# Swaps in a nanobody against a Jannaschia DUF2087 domain-containing protein

Target sequence: MRTEIPLDVADIGRFAKSLRGQIETDASHQTMLNALARAAGWRNYQHLRAAHEGAAPEPPADLRAVTRAAARFDADGRFTGWPVKRSLRTLCLWPIWARLPQGPLDERGISAAIHDLCTFRDAAGIRREMVGEGLLTRNRDGSDYRRLNRAPDQTQRALIRAVIGRGP

Starting nanobody (VHH): EVQLVESGGGLVQPGGSLRLSCAASGFTFSDYRMSWVRQAPGKGLEWIGRIYLSGSASYNPSLQSLVTISRDNSKNTLYLQMNSLRAEDTATYYCAREPREIVGEYDYWGQGTTVTVSS

The two are predicted to dock like this:
């Protein structure tokens, strides 16, 4: 059995600043706070702070991701093609999800609804990604597609607004 | 054969933290949504949260501020981090696999790992 050596940190902000000064790093103060929070078992600094304060404020929108994902939609808000990066592929599902009917629809119906929101044909791929991400469900025989009610985060909401706010 | 094996349970003091693991085998782990569920002694099952293929997660609102679910697809392992543990968090903790087609159902369960929070 190994010996545990506990370390108490009175203030994460001062600790992060001190640590940044003692190691070779280009990490920002915020980057260091998030790294420390993750090392201590929290999702990020915002999660740790929210637990301390008894409220759970959302992290701010990742505007760079929003800009990159929004570039995959044309002026009419139609999805024009998959980005390469997995995180952006997942993010692109949200403007499509936001405009889908609640269902139930059969496979032809949901595929037609998806296709109306795209400039290319990949309804099967989009359905598969949406089911994996918990945005869409179906029964085992491939009928009865239903749009699932998930609460988008700030990045996802920002993308939805950016895409749906386009004309005509 | 699909297998899910939880580990990392044990005795912990109130206010402590604990990370549980679920080692998965017999299927393509990265293709499946996974959940954590717990059962306190004499109580029903309580859903803790679900992790999606992207690595994003949804949580039981009553537990959201205290838990984090993550996955490492390269190790076929699901994790549950619990913080600020209380006596009421004493339970058997299970990992469960969701079928690919249907969200919110479970087709395979682990045997569970027991967490006891006591001073």
């Amino acid at each position: 059995m190994r010996t545990e050596i506990p370390l108490d940190v009175a203030d994460i902000g001062r600790f992060a600043k001190s640590l940044r000064g003692q190691i070779e790093t280009d990490a920002s103060h915020q980057t260091m706070l998030n790294a420390l929070a993750r090392a201590a078992g929290w999702r990020n600094y915002q999660h740790l702070r929210a637990a301390h304060e008894g409220a759970a404020p959302e992290p701010p929108a990742d505007l760079r991701a929003v800009t990159r994902a929004a570039a995959r939609f044309d002026a009419d808000g139609r999805f024009t093609g998959w980005p390469v990066k997995r995180s952006l592929r997942t993010l692109c599902l949200w403007p499509i999800w936001a405009r889908l009917p609640q269902g139930p629809l059969d496979e032809r119906g949901i595929s037609a609804a998806i296709h109306d929101l795209c400039t290319f044909r990949d309804a099967a791929g989009i359905r598969r990604e949406m089911v994996g991400e918990g945005l869409l469900t179906r029964n085992r025989d491939g009928s009865d597609y239903r749009r699932l009610n998930r609460a988008p985060d700030q990045t996802q909401r920002a993308l939805i607004r950016a895409v749906i706010g386009r004309g005509p | 054969e699909v297998q899910l094996v939880e580990s990392g349970g044990g005795l912990v003091q109130p206010g402590g933290s604990l990370r549980l693991s679920c080692a998965a085998s017999g299927f393509t782990f990265s293709d499946y949504r996974m959940s954590w569920v717990r059962q306190a002694p004499g109580k029903g099952l309580e859903w803790i949260g679900r992790i999606y293929l992207s690595g994003s997660a949804s949580y039981n609102p009553s537990l959201q501020s205290l838990v984090t679910i993550s996955r490492d697809n390269s190790k076929n392992t699901l994790y549950l981090q619990m913080n600020s543990l209380r006596a009421e968090d004493t339970a058997t903790y299970y990992c469960a696999r969701e079928p690919r087609e249907i969200v919110g159902e479970y087709d395979y369960w682990g045997q569970g790992t027991t967490v006891t929070v006591s001073s």

The site centred on the target's helix and loop from Val131 to Arg140. The nanobody's CDR1 and CDR2 loops met target Val131 to Gly134, CDR3 ran along target Thr137 to Arg140, and the framework leaned on a second target patch from Gly41 to His47. Residues were numbered sequentially along each chain, not by an antibody scheme.

All structures and effects on binding came from computational prediction, and none was measured. Each design was made from the best one so far, called the reference, which at first was the starting nanobody.

## Ser54Asn/Val103Trp

In CDR2, Ser54 hydrogen-bonded to target Glu133. In CDR3, Val103 lay against target Thr137 and Leu148, with a backbone hydrogen bond to that threonine. Predicted binding was weaker after the swaps, and no reliable pose emerged. Both replacements were larger, so crowding was a possible cause.

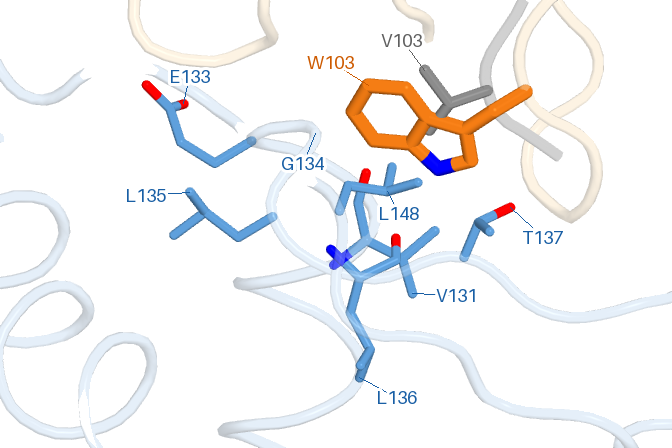
Val103Trp overlaid on the reference pose near target Thr137 and Leu148, with the old side chain gray, the new one orange and target residues blue. Throughout, dashed lines are the polar contacts of just the one model drawn; only those that persist from model to model count as bonds in the text.

## Glu101Asp/Ile102Thr

Glu101 in CDR3 hydrogen-bonded through its backbone to target Thr137 and Arg138, while its neighbour Ile102 rested on target Asn139 and Arg140. Predicted affinity decreased sharply. The binder could not be placed with confidence, so no contacts explained why these two smaller side chains fared poorly.

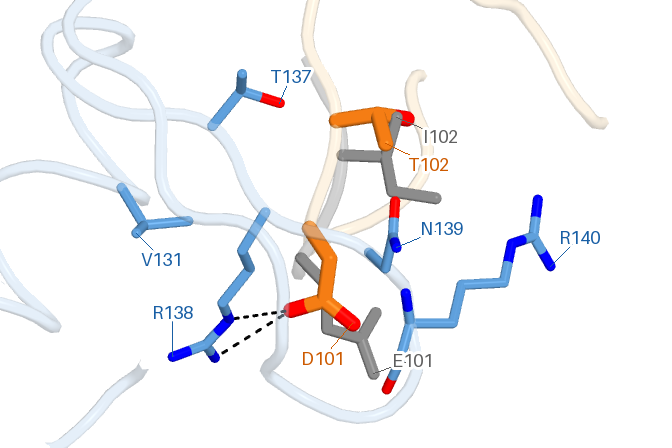
Glu101Asp/Ile102Thr beside target Thr137 to Arg140.

## Tyr52Gln/Ser58Ile

Tyr52 in CDR2 lay across target Glu133, Gly134 and Arg150, whereas binder Ser58 only grazed that arginine. This design was expected to be a much weaker binder. Its pose was uncertain, but glutamine may have been a poor substitute for a flat ring, which can lie close to the backbone at a glycine.

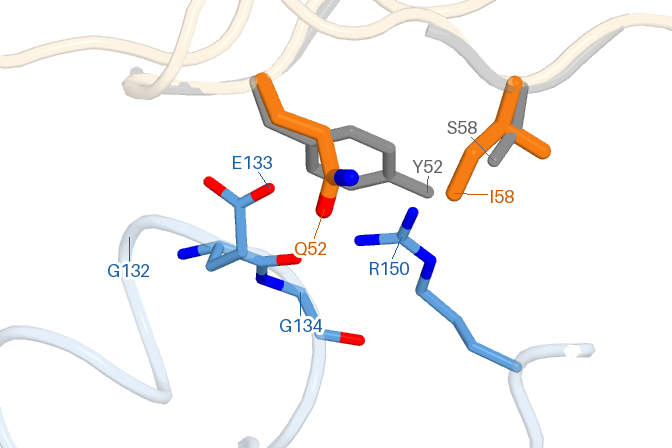
Tyr52Gln/Ser58Ile overlaid on the reference pose near target Glu133, Gly134 and Arg150.

## Tyr52Asn/Ile102Met

These swaps replaced the binder's ring over target Gly134 and its branched side chain against target Asn139 and Arg140. Together they were predicted to diminish binding greatly, leaving no dependable pose. The small, polar asparagine probably covered less surface than tyrosine, although the flexible methionine could also have contributed.

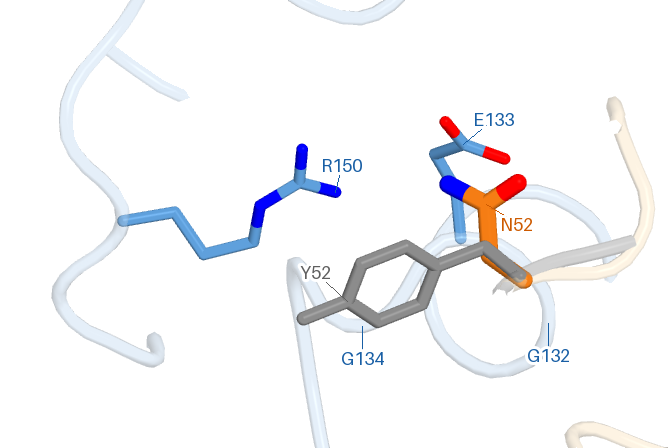
Tyr52Asn on the reference pose, with target Gly132 to Gly134 and Arg150.

## Arg33Asn/Glu101Trp

Arg33 in CDR1 hydrogen-bonded to the backbone of target Val131 and touched target Gly132. Binder Glu101 lay along target Arg138. Predicted binding became far weaker, with the placement unresolved. Asparagine may have been too short to reach the target backbone, and tryptophan put neutral bulk where an acid had neighboured an arginine.

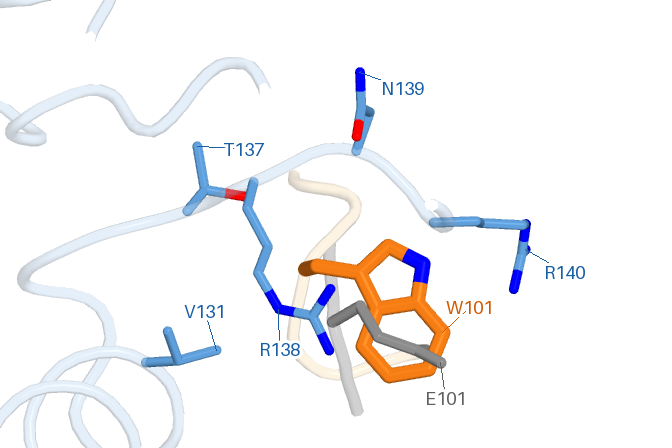
Glu101Trp on the reference pose, beside target Thr137 to Arg140.

## Tyr52Arg/Tyr59Ala

Two CDR2 rings were exchanged: Tyr52, against target Glu133, Gly134 and Arg150, and Tyr59, against target Arg43. A large decrease in predicted affinity followed. Without a trustworthy pose, lost aromatic packing and repulsion between the new arginine and target Arg150 remained only plausible explanations.

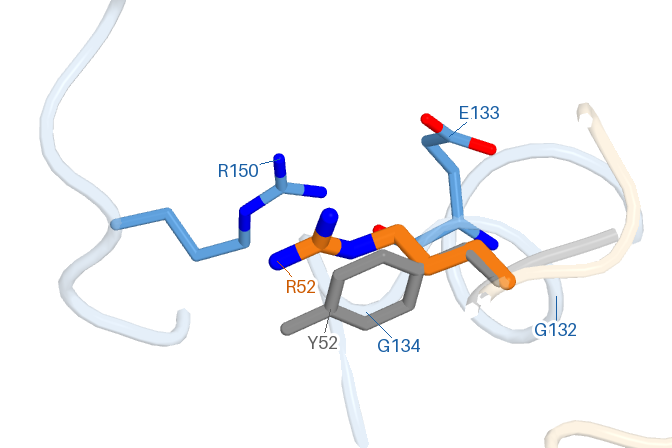
Tyr52Arg overlaid on the reference pose near target Glu133, Gly134 and Arg150.

## Pro99Tyr/Ile102Gly

In CDR3, Pro99 just brushed target Arg140, while Ile102 sat against both that residue and target Asn139. The pair was predicted to diminish binding severely. No convincing complex formed in the model. Glycine removed the side chain at binder position 102 and may have loosened the loop.

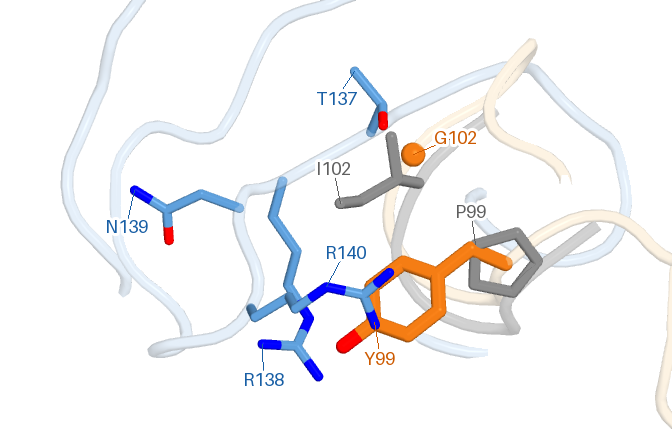
Pro99Tyr/Ile102Gly on the reference pose, with target Thr137 to Arg140.

## Ile102Thr/Val103Pro

Binder Ile102 touched target Asn139 and Arg140, and binder Val103 met target Thr137 and Leu148. With both swapped, predicted binding was much weaker and the pose doubtful. Proline restricts the backbone and lacks an amide hydrogen, so it may have disrupted the backbone hydrogen bond to target Thr137.

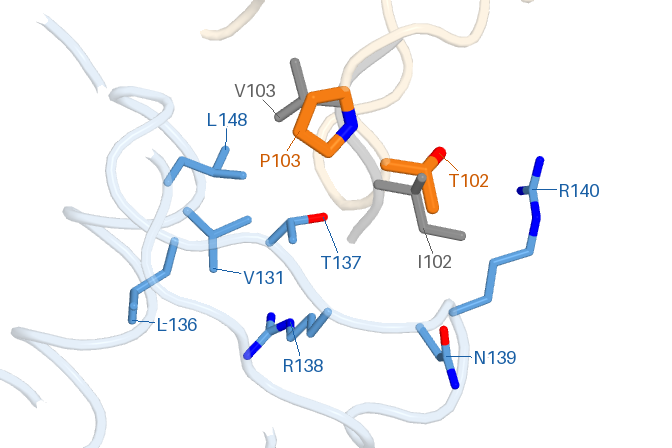
Ile102Thr/Val103Pro near target Thr137 to Arg140 and Leu148.

## Tyr52Leu/Arg100Ile

Binder Tyr52 covered the surface around target Gly134, while Arg100 in CDR3 made only glancing contact with target Val131. Predicted affinity decreased steeply, and the binder had no well-defined position. Hydrophobicity alone may not have replaced the ring, though the loss of the CDR3 charge could also have mattered.

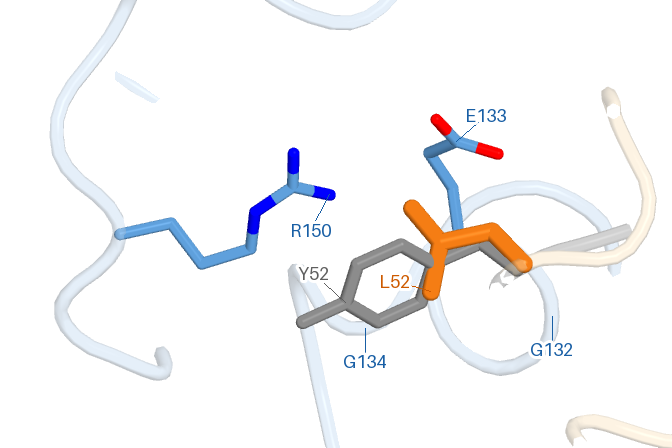
Tyr52Leu on the reference pose, beside target Glu133, Gly134 and Arg150.

## Pro99Tyr/Ile102Thr

Binder Pro99 scarcely reached target Arg140, and binder Ile102 made nonpolar contact with target Asn139 and Arg140. These swaps were predicted to boost binding greatly, and both were carried forward in the new reference.

Tyr99 now lay against target Arg140, and Thr102 hydrogen-bonded to the backbone of target Arg138. An aromatic ring suits arginine's flat, charged end, while threonine keeps isoleucine's branching and adds a hydroxyl. Tyr99 had fared badly with Gly102, as had Thr102 with Asp101 or Pro103. The benefit therefore seemed to depend on the combination, and neither swap was tested alone.

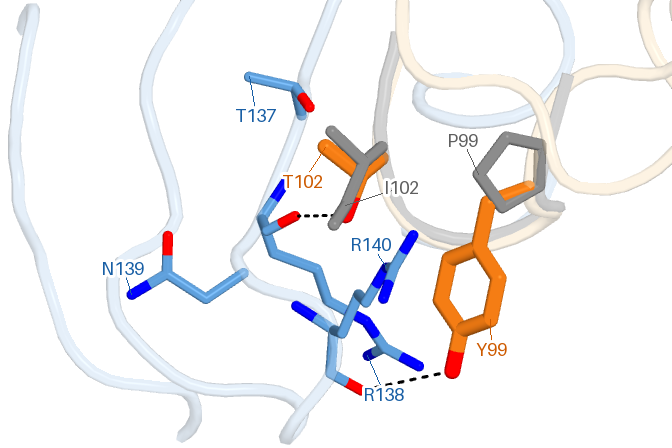
Pro99Tyr/Ile102Thr beside target Thr137 to Arg140.

## Arg33Lys/Glu101Trp

In the new reference, binder Arg33 still bonded to the backbone of target Val131, and binder Glu101 paired backbones with target Arg138. The design was expected to be a far weaker binder and gave no reliable pose. Keeping a positive charge at position 33 did not rescue a design containing Trp101, but lysine's shorter reach could also have been at fault.

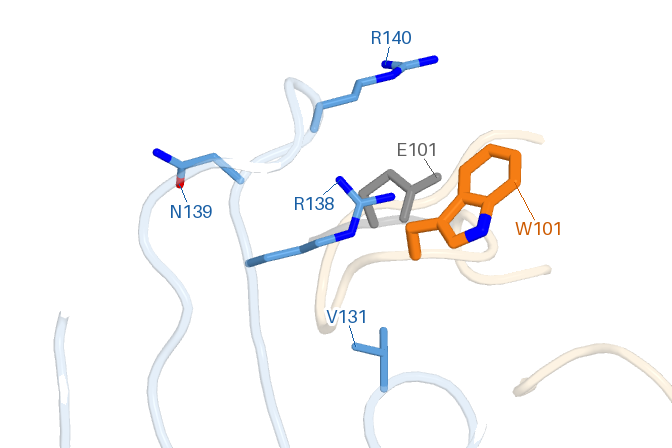
Glu101Trp near target Val131 and Arg138 to Arg140.

## Tyr52Glu/Tyr99Leu

Both binder tyrosines touched arginines, Tyr52 at target Arg150 and Tyr99 at target Arg140. Replacing them decreased predicted affinity greatly and left the docking uncertain. The loss of two rings was a likely cause, perhaps compounded by placing an acid near target Glu133.

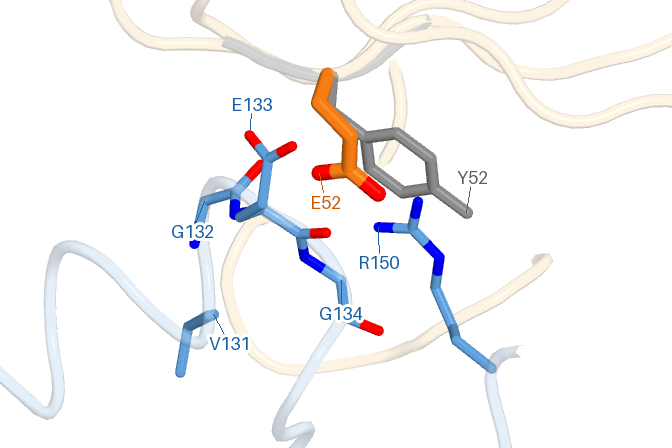
Tyr52Glu overlaid on the reference pose near target Val131 to Gly134 and Arg150.

## Ser58Gly/Tyr59Leu

In the reference's CDR2, Ser58 and Tyr59 only skimmed target Arg150 and Arg43, respectively. Predicted binding was weaker with the swaps. Neither new residue held a steady target contact, and the pose shifted, suggesting that the original pair had helped to shape or orient the loop.

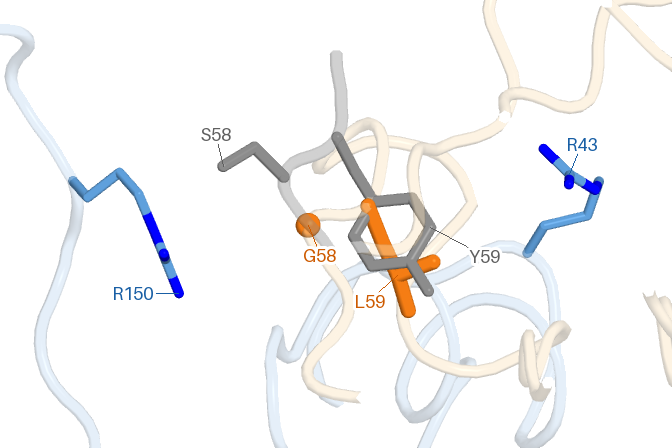
Ser58Gly/Tyr59Leu with target Arg43 and Arg150.

## Ser58Asp/Glu101Asp

Binder Ser58 lay at the fringe of target Arg150, while binder Glu101 rested on target Arg138 and bonded to its backbone. The swaps were predicted to diminish binding.

Yet Asp58 formed a salt bridge with target Arg150, and Asp101 added one with target Arg138 while keeping the earlier contacts. These gains did not explain the result. One possibility was that stripping water from a charge at position 58 cost more than its bridge returned.

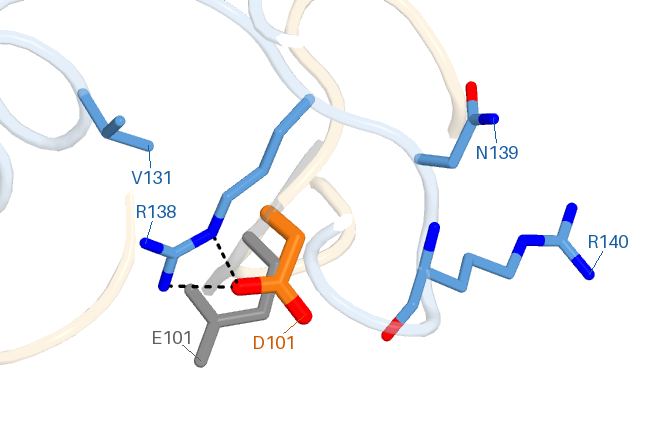
Glu101Asp near target Val131 and Arg138 to Arg140.

## Ser56Asn/Glu101Asp

Ser56 in CDR2 hydrogen-bonded to target Glu133, and binder Glu101 lay along target Arg138. Predicted affinity increased, and this design became the reference.

Asn56 kept the hydrogen bond, Asp101 again added a salt bridge to target Arg138, and framework Ser65 gained contact with target Ala51. The shorter acid may have met the arginine more neatly. However, Asp101 had also appeared in two designs with weaker predicted binding, so the gain could be assigned only to the pair in this background.

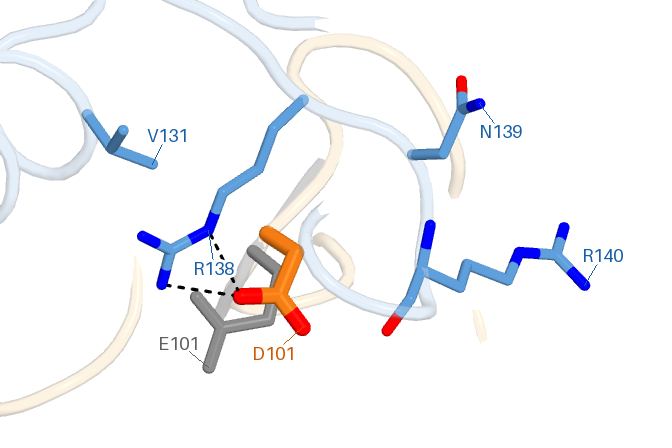
Glu101Asp beside target Arg138, Asn139 and Arg140.

## The resulting nanobody

The best design overall carried Ser56Asn/Pro99Tyr/Glu101Asp/Ile102Thr. It was expected to be a far stronger binder than the start, although confidence in its modelled interface was only moderate.

Final sequence: EVQLVESGGGLVQPGGSLRLSCAASGFTFSDYRMSWVRQAPGKGLEWIGRIYLSGNASYNPSLQSLVTISRDNSKNTLYLQMNSLRAEDTATYYCAREYRDTVGEYDYWGQGTTVTVSS

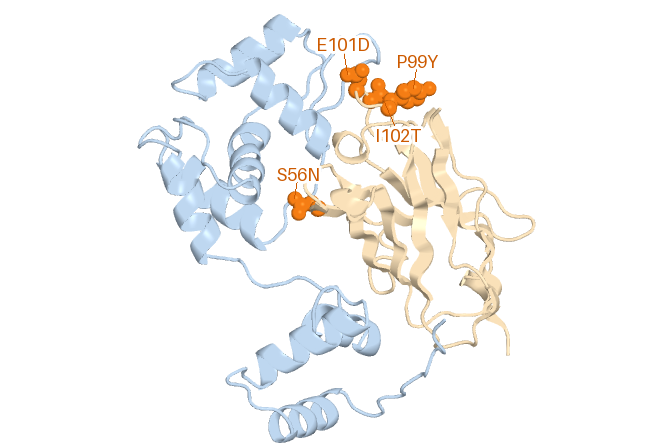
The whole final complex, with the target pale blue, the binder pale orange and the side chains changed from the start as orange spheres.

## What the predictions favored

Along the target's Thr137 to Arg140 loop, the predictions favored a CDR3 that combined backbone hydrogen bonds with partners for the arginines. Target Arg140 was met by the binder's aromatic Tyr99 and acidic Glu105. Target Arg138 took a short acid, Asp101, at its side chain and a small hydroxyl-bearing residue, Thr102, at its backbone. The binder's compact Val103 fitted against target Thr137 and Leu148.

Around target Val131 to Gly134, the favored binder kept a long hydrogen-bond donor at Arg33, a ring at Tyr52 and nonpolar packing at Leu53, with polar Ser54 and Asn56 bonding to target Glu133. Framework Val67, Thr68, Gln81 and Asn83 held the second patch, target Gly41 to Arg43.

The predictions disfavored every design that replaced binder Arg33, Tyr52, Ser58 or Tyr59, as well as those with tryptophan at 101 or 103, glycine or methionine at 102, or proline at 103. Because all swaps came in pairs, these were cautions about combinations more than verdicts on single residues. Even added salt bridges did not guarantee stronger predicted binding.